A phenylalanine on a loop near the end of the chain was the most distinctive residue of this site, an aromatic ring right beside a negatively charged glutamate. The target was a GGDEF domain-containing protein from Pseudoalteromonas, possibly just one domain of it, and the binder was a 65-residue minibinder built around two helices.

Target sequence: MIKAQHDLLNQKVFIDDLTQIYNRRYFDTHFIKIEQSALRENADCALLLIDIDYFKQYNDIYGHVQGDTVLNLVAQTITKSLQRPTDFVSRFGGEEFVVVLPHTSSKGASYVADKIKNNVIKLGILHKHSEHEFVTISIGGAILQTRENSKNTLQLADEKMYKSKFQGRNQVSF

Starting binder: LKKVRRRIRLYKEAIENSKYLKQYFKDKGDEKNAKALENMVKATKEALKEREEELKEKEESGEED

Predicted structure:
């Protein structure tokens, strides 16, 4: 009873209704703890910020119901691409996702990001105005900064995601 | 003509690849996403037919790459 009640409360608070992945509140609450633990242990940690390319235009062409379906498919495809139980994805915004990869080096994070990008285009969802012919994503990655050079990891990932979009979309930048 | 052939190849690859992701969703018991992907891929299959007709018309007219 108490465990089932806790599980219901967690679903209401931390789960995005549309995609059934974690919501932004889950990320905001849990990433701080993961970041602090990684800093304390001198452990690697990576963050991926993900945005669906041309999603507004997709909705304008195909409708918001179909756009919501794409959001769900992308969210579940990101989940499929994660390797460890400690890895997680949250819906960060309307068409944005964030992936947290504890204990993951730059090379490991790049591998996961490429897998996500490739699995999304492999969904084969037509996007007639995309230069890539299909729904794609752009990814920015950042590695947790050391205590000596403290920067906002999320801000770094966001800058790299912007670089990916600027350089032609459907790509990963670190 | 070259661009049309490239699109046909890309669409065929996408349709083939989507089968593995559809099966993944079915094996997970996610029938909603399996059905959604199937419906999305139907649109890609229709687009493929249109490109195949476009290729046929351009080949009959003698159009070059």
């Amino acid at each position: 009873m108490i465990k089932a009640q806790h599980d219901l409360l967690n679903q209401k608070v931390f789960i995005d209704d549309l995609t059934q992945i974690y919501n932004r509140r889950y990320f905001d609450t849990h990433f701080i703890k993961i970041e602090q633990s990684a800093l304390r242990e001198n452990a690697d940690c990576a963050l991926l910020l993900i945005d669906i390319d041309y999603f507004k235009q997709y909705n304008d062409i195909y409708g918001h119901v179909q756009g919501d379906t794409v959001l769900n498919l992308v969210a579940q495809t990101i989940t499929k691409s994660l390797q460890r139980p400690t890895d997680f994805v949250s819906r960060f915004g309307g068409e944005e996702f964030v992936v947290v990869l504890p204990h993951t080096s730059s090379k490991g994070a790049s591998y996961v990001a490429d897998k996500i990008k490739n699995n999304v285009i492999k969904l084969g969802i037509l996007h007639k105005h995309s230069e890539h012919e299909f729904v794609t994503i752009s990814i920015g990655g950042a590695i947790l900064q050391t205590r000596e050079n403290s920067k906002n990891t999320l801000q770094l990932a966001d800058e790299k995601m912007y670089k990916s979009k600027f350089q032609g979309r459907n790509q990963v930048s670190f | 003509l070259k661009k049309v052939r490239r699109r046909i190849r890309l669409y065929k690859e996408a349709i083939e690849n989507s089968k593995y992701l559809k099966q993944y969703f079915k094996d997970k018991g996610d029938e909603k996403n399996a059905k959604a992907l199937e419906n999305m891929v139907k649109a890609t299959k229709e687009a493929l037919k249109e490109r195949e007709e476009e290729l046929k018309e351009k080949e009959e007219s003698g159009e070059e790459d």

Every structure and outcome here was computed, and none was tested in the lab.

At the start, the binder's first helix lay across that pair, target F134 and E133, and ran on past target K122 and L123. Its second helix met a helical stretch of the target carrying Q66, T69, N72 and L73. Each mutant was made from, and compared with, the best design so far, called the reference. All mutations were in the binder.

## Mutant 1: N33Q

N33Q was predicted to bind much more weakly. N33, on the second helix, had hydrogen-bonded to target N72 and rested against L73. Glutamine carries the same amide on a longer arm, which may have overshot its partner, but the mutant could not be placed reliably enough to tell. The starting design remained the reference.

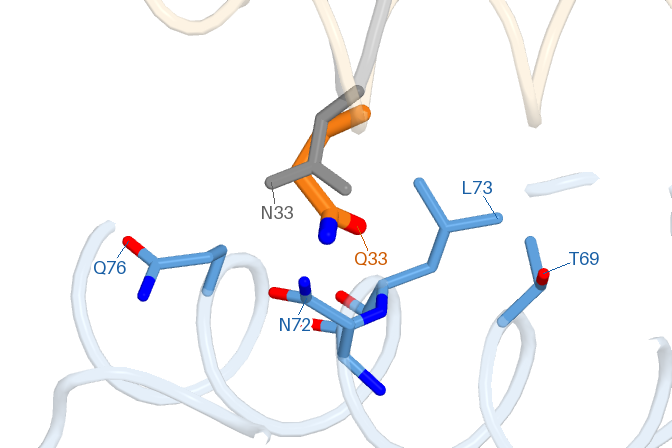
N33Q laid onto the earlier pose near target T69, N72, L73 and Q76, with the old side chain gray, the new one orange and target residues blue. The close-ups each come from a single predicted structure, whose polar contacts are dashed; a bond that most other predictions lack is treated as absent in the text.

## Mutant 2: A14L

Predicted affinity was far lower with A14L, and the mutation was dropped. The methyl group of A14, on the first helix, had sat against target F134. Leucine often suits an aromatic neighbor, but it needs room. No dependable binding pose emerged, so crowding is a plausible but unconfirmed cause.

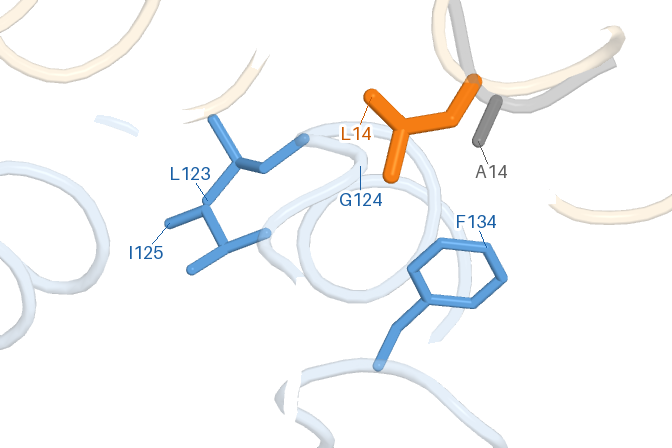
A14L laid onto the earlier pose, with target L123, G124, I125 and F134.

## Mutant 3: A47L

A47L brought a large predicted loss and was discarded. On the second helix, A47 had only grazed target L126. A light contact can look like a gap waiting to be filled, yet this space may have been too shallow for leucine. The mutant's position on the target was uncertain.

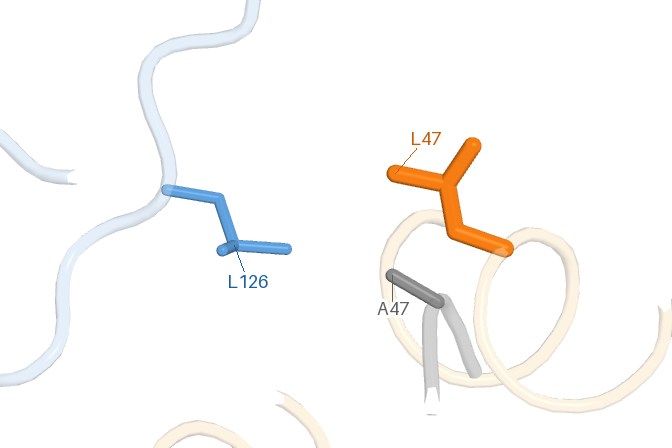
A47L beside target L126.

## Mutant 4: K28M/L37V

K28M/L37V was predicted to bind more weakly and was not kept. K28, on the first helix, had brushed target Q76, whereas methionine found no lasting partner. L37, on the second, had packed against target L123, while the shorter valine just reached T69. Binder Y24 gained a hydrogen bond to target Q76. Lost hydrophobic packing may have outweighed that bond, though either mutation could have been responsible.

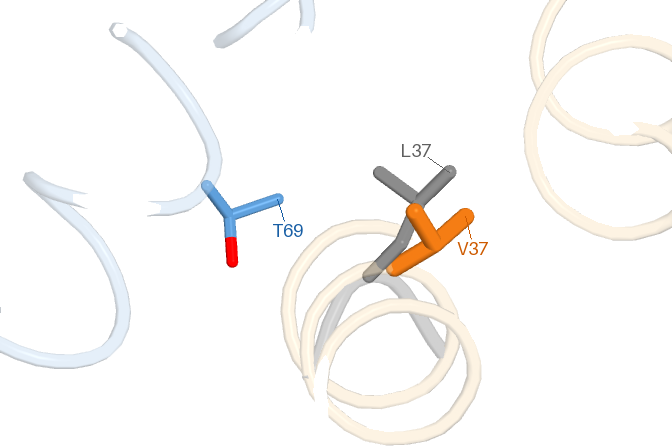
L37V near target T69, with the old binder laid onto the new pose.

## Mutant 5: L10F/A36K

With L10F/A36K, predicted affinity fell sharply, and the reference stood. L10, on the first helix, had lightly touched target F134, and A36, on the second, had done the same with T69. Both replacements added bulk, and lysine added a charge. The mutant had no trustworthy pose, and the two effects could not be separated.

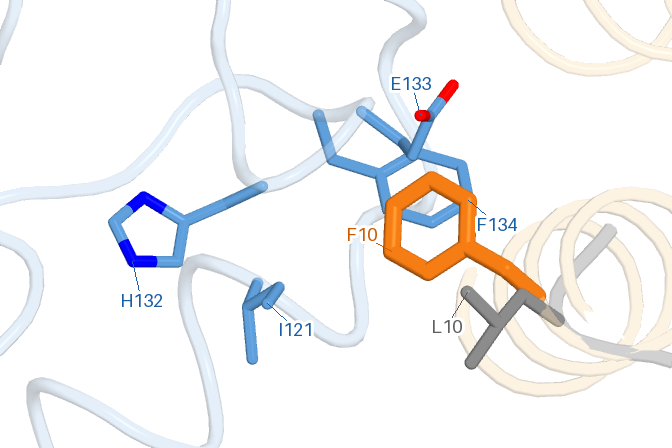
L10F laid onto the earlier pose, with target I121, H132, E133 and F134.

## Mutant 6: A14G

A14G gave a predicted gain and became the reference. Glycine gave up alanine's packing against target F134 and only skimmed L123 and G124. Elsewhere, binder R51 formed a salt bridge with target E133, while binder M40 lost its contact with I125.

Glycine usually makes a helix less stable, so something presumably compensated. Together with A14L, the result suggested that space was tight here, and that removing the side chain let the binder settle more comfortably against the loop.

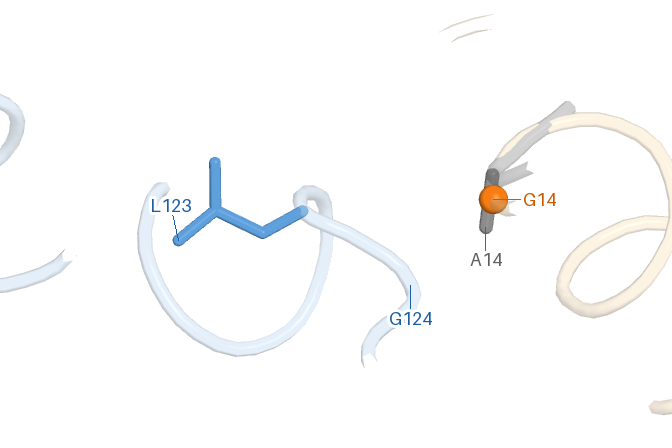
A14G near target L123 and G124, with the old binder laid onto the new pose.

## Mutant 7: L10G

L10G was predicted to bind more tightly and was carried forward. In the reference, L10 had come to pack against target F134, a contact that glycine reduced to a faint touch. In exchange, binder N17 gained a hydrogen bond to the backbone of target L123, and M40 recovered its packing on I125. Positions 10 and 14 lay one helical turn apart, so clearing both may have made a hollow for the target's ring.

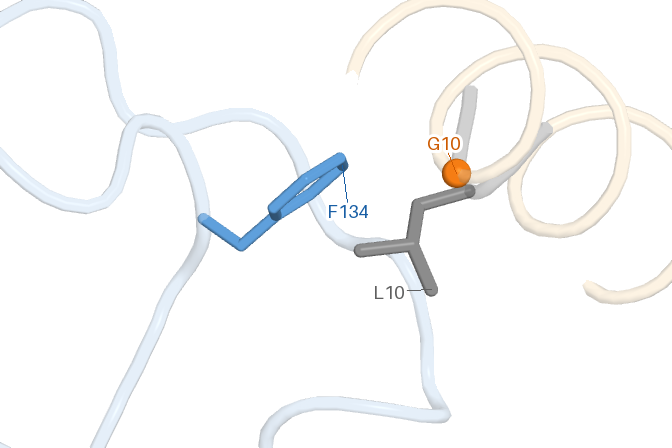
L10G next to target F134.

## Mutant 8: R51M

R51M left predicted affinity about the same, so arginine stayed. R51, on the second helix, had formed a salt bridge with target E133, but uncharged methionine made no consistent contact. Binder A47 also lost its packing on target L126. Neither contact seemed essential, perhaps because exposed charges are already well satisfied by water.

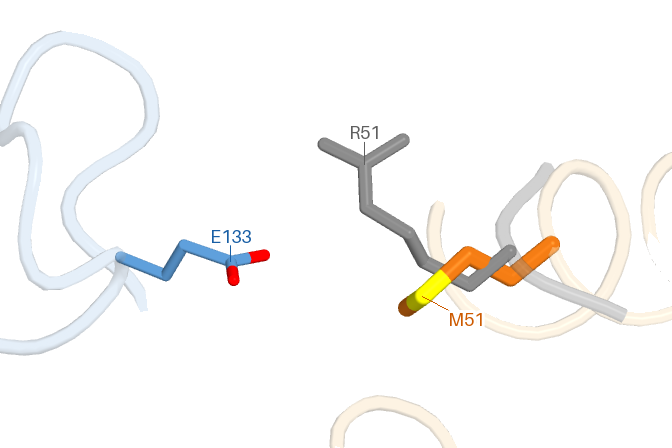
R51M with target E133.

## Mutant 9: Y11M

Predicted affinity was higher with Y11M, which joined the reference. Y11, on the first helix, had packed against target L126, E133 and F134 and hydrogen-bonded to E133. Methionine kept only the F134 contact, while binder R7 gained a hydrogen bond to the backbone of target E131. A slim, flexible side chain may have fitted the ring while letting the helix approach the loop more easily.

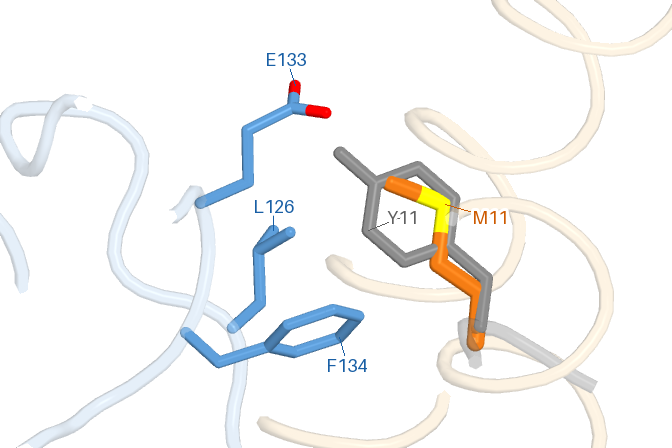
Y11M among target L126, E133 and F134.

## Mutant 10: E13R/A43L

E13R/A43L produced a predicted gain, and both mutations were kept. E13, on the first helix, had no regular partner, whereas arginine lay against target K122. Since both are positively charged, that contact probably relied on their hydrocarbon stems. On the second helix, A43 had grazed target L126, but leucine reached Y62, whose ring suits a hydrophobic side chain. Binder N39 also gained a hydrogen bond to target Q66. Neither mutation was tried alone, so the credit belonged to the pair.

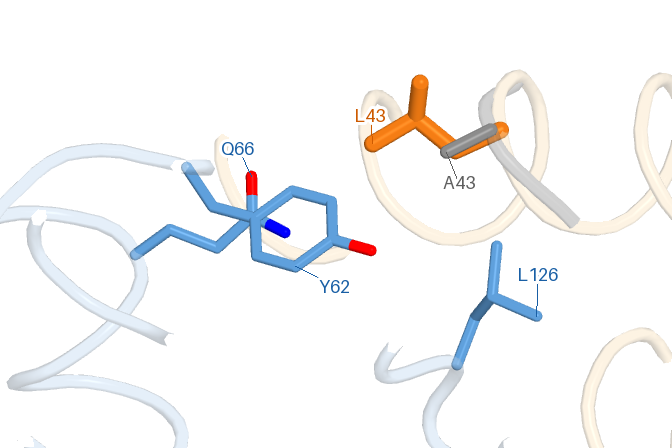
A43L with target Y62, Q66 and L126.

## Mutant 11: R51K

R51K made no appreciable difference to predicted affinity and was not adopted. Lysine kept the positive charge and the salt bridge to target E133. Since methionine had done about as well without the bridge, position 51 appeared simply to be tolerant.

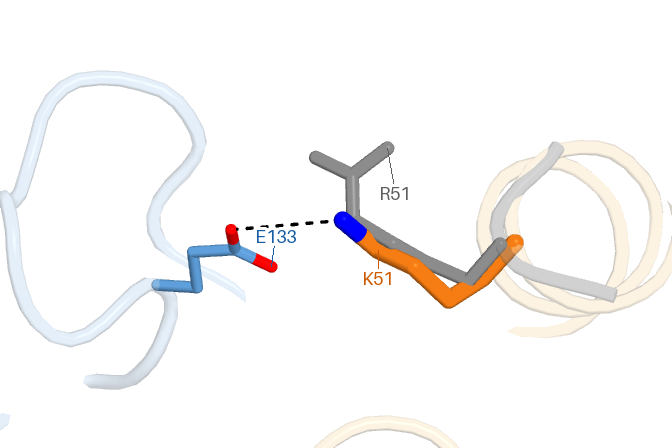
R51K with target E133.

## Mutant 12: N17P/N39Q

N17P/N39Q was predicted to bind far more weakly and was set aside. N17 had hydrogen-bonded to the backbone of target K122 and L123, and N39 to target Q66. Proline cannot donate such bonds and tends to kink a helix, while glutamine moves the amide outward. Proline was the likelier culprit on chemical grounds, but the mutations came together and the resulting pose was unreliable.

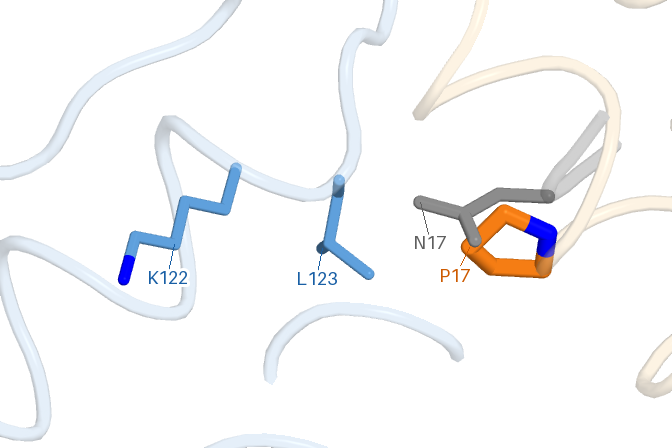
N17P near target K122 and L123.

## Mutant 13: K32R

Predicted affinity was essentially unchanged by K32R, and lysine was retained. At this position on the second helix, both side chains rested on target V65. Valine offers no charge to pair with, so the hydrocarbon stem common to lysine and arginine probably supplied the contact.

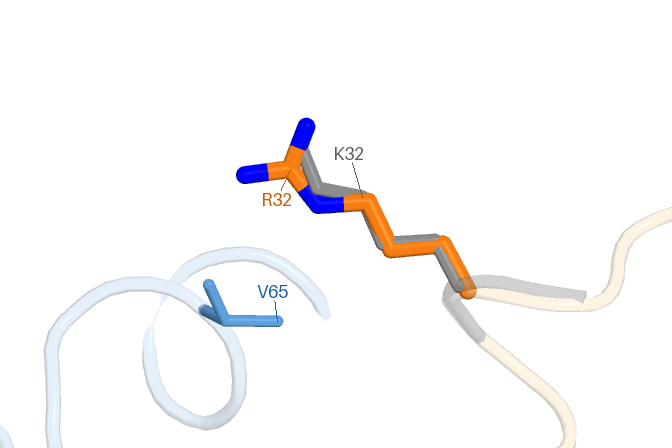
K32R against target V65.

## Mutant 14: E60A

E60A gave neither a predicted gain nor a loss, leaving the reference as it was. Position 60 lay late in the second helix, where neither glutamate nor alanine made sustained contact with the target. Removing a charge there apparently mattered little.

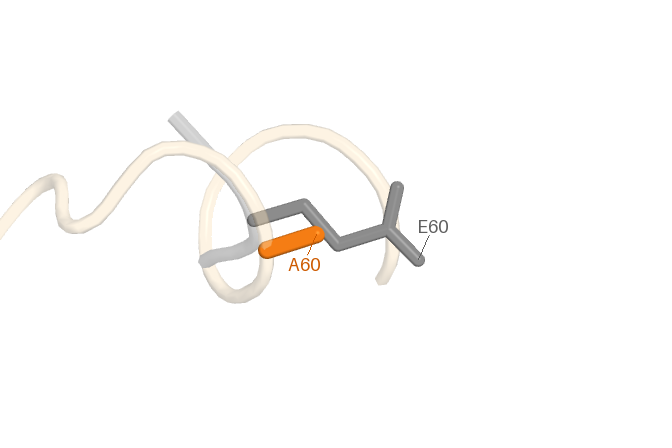
E60A, with no target residue close enough to be drawn.

## Mutant 15: R7H/G14Y

A large predicted loss followed R7H/G14Y, and neither mutation was kept. R7, on the first helix, had packed against target E133, formed a salt bridge with it and hydrogen-bonded to the backbone of E131. Histidine is shorter and mostly uncharged. Tyrosine, meanwhile, put a large ring where G14 had skimmed target L123 and G124, and where leucine had already fared badly. Either could have been enough, and no credible pose was available to distinguish them.

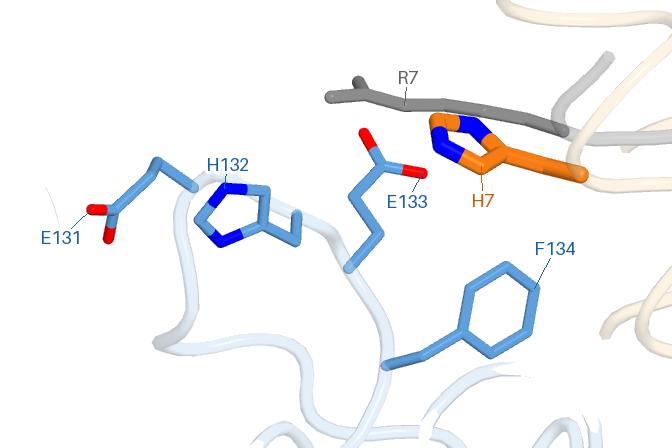
R7H near target E131, H132, E133 and F134.

## Mutant 16: E64H

E64H was predicted to bind about as tightly as the reference, which stayed in place. The position was in the binder's tail, beyond the second helix. Neither glutamate nor histidine engaged the target steadily, consistent with a residue outside the interface.

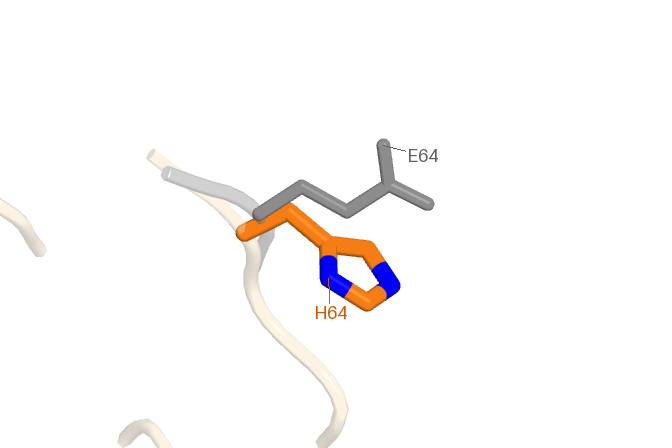
E64H, with no target residue near enough to show.

## Mutant 17: M11I

M11I lowered predicted affinity, so methionine stayed. Isoleucine still packed against target F134, but binder R7 lost its hydrogen bond to the backbone of target E131. That bond had also been absent with tyrosine. Isoleucine branches close to the backbone and tyrosine carries a rigid ring, so methionine's flexibility may have been what allowed R7 to reach.

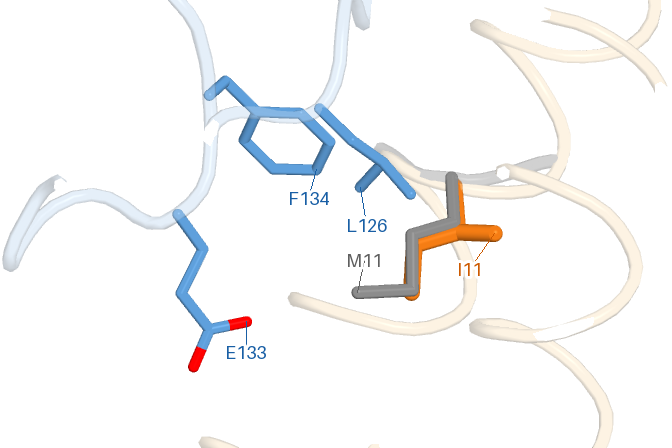
M11I among target L126, E133 and F134.

## Mutant 18: L37W

L37W was predicted to bind more weakly and was dropped. By then L37 only brushed target T69 and L73, whereas tryptophan packed against Q66, T69, L73 and I125.

The surrounding contacts shifted too. Binder R13 gained a hydrogen bond to the backbone of target K122 as N17 lost its own. Binder F25 moved from target L73 to T69, A36 lost its packing on T69, and M40 picked up Y62. The large ring may have gained its contacts by pushing its neighbors out of better positions.

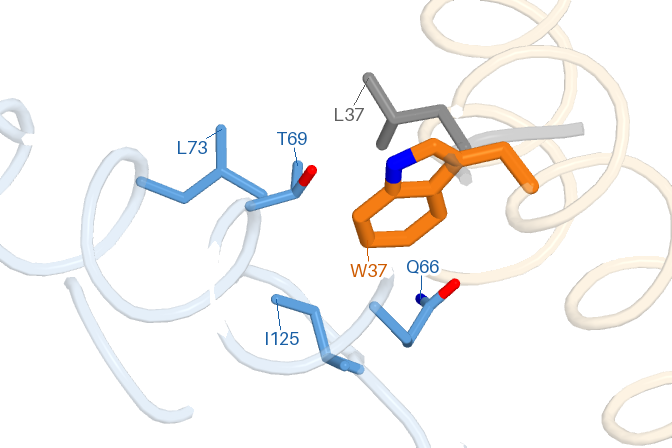
L37W among target Q66, T69, L73 and I125.

## What the predictions favored

The best design was mutant 10, which carried L10G/Y11M/E13R/A14G/A43L. Its predicted affinity was far higher than that of the starting design, and its interface was modelled with confidence.

Final binder: LKKVRRRIRGMKRGIENSKYLKQYFKDKGDEKNAKALENMVKLTKEALKEREEELKEKEESGEED

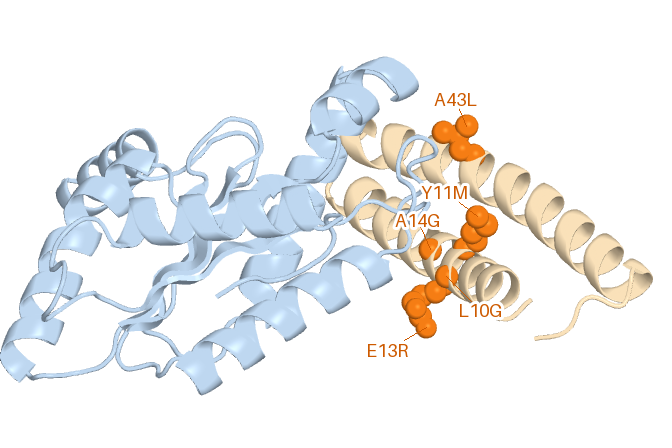
The whole final complex, with the target pale blue, the binder pale orange and side chains that differ from the start shown as orange spheres.

On the first helix, the predictions favored leaving room around target F134, with glycine at binder positions 10 and 14 and flexible methionine at 11. Polar side chains held the target on either side: R7 reached E133 and the backbone of E131, and N17 reached the backbone of K122 and L123. R13 lay against target K122, while hydrophobic L21 and F25 covered target L73.

On the second helix, the favored design had short amides at 33 and 39, hydrogen-bonded to target T69 and Q66. Hydrophobic M40 lay across those same target residues, L43 met Y62, and alanines at 36 and 47 fitted against T69 and L126. Binder positions 32, 51, 60 and 64 tolerated the substitutions tried.

The predictions argued against leucine at 14 or 47, glutamine at 33, isoleucine at 11 and tryptophan at 37. Proline at 17, bulk at 10 or 36, histidine at 7 and valine at 37 were also suspect, though each appeared only alongside another mutation. Above all, the predictions favored a binder that made space for the target's phenylalanine and hydrogen-bonded to the backbone nearby.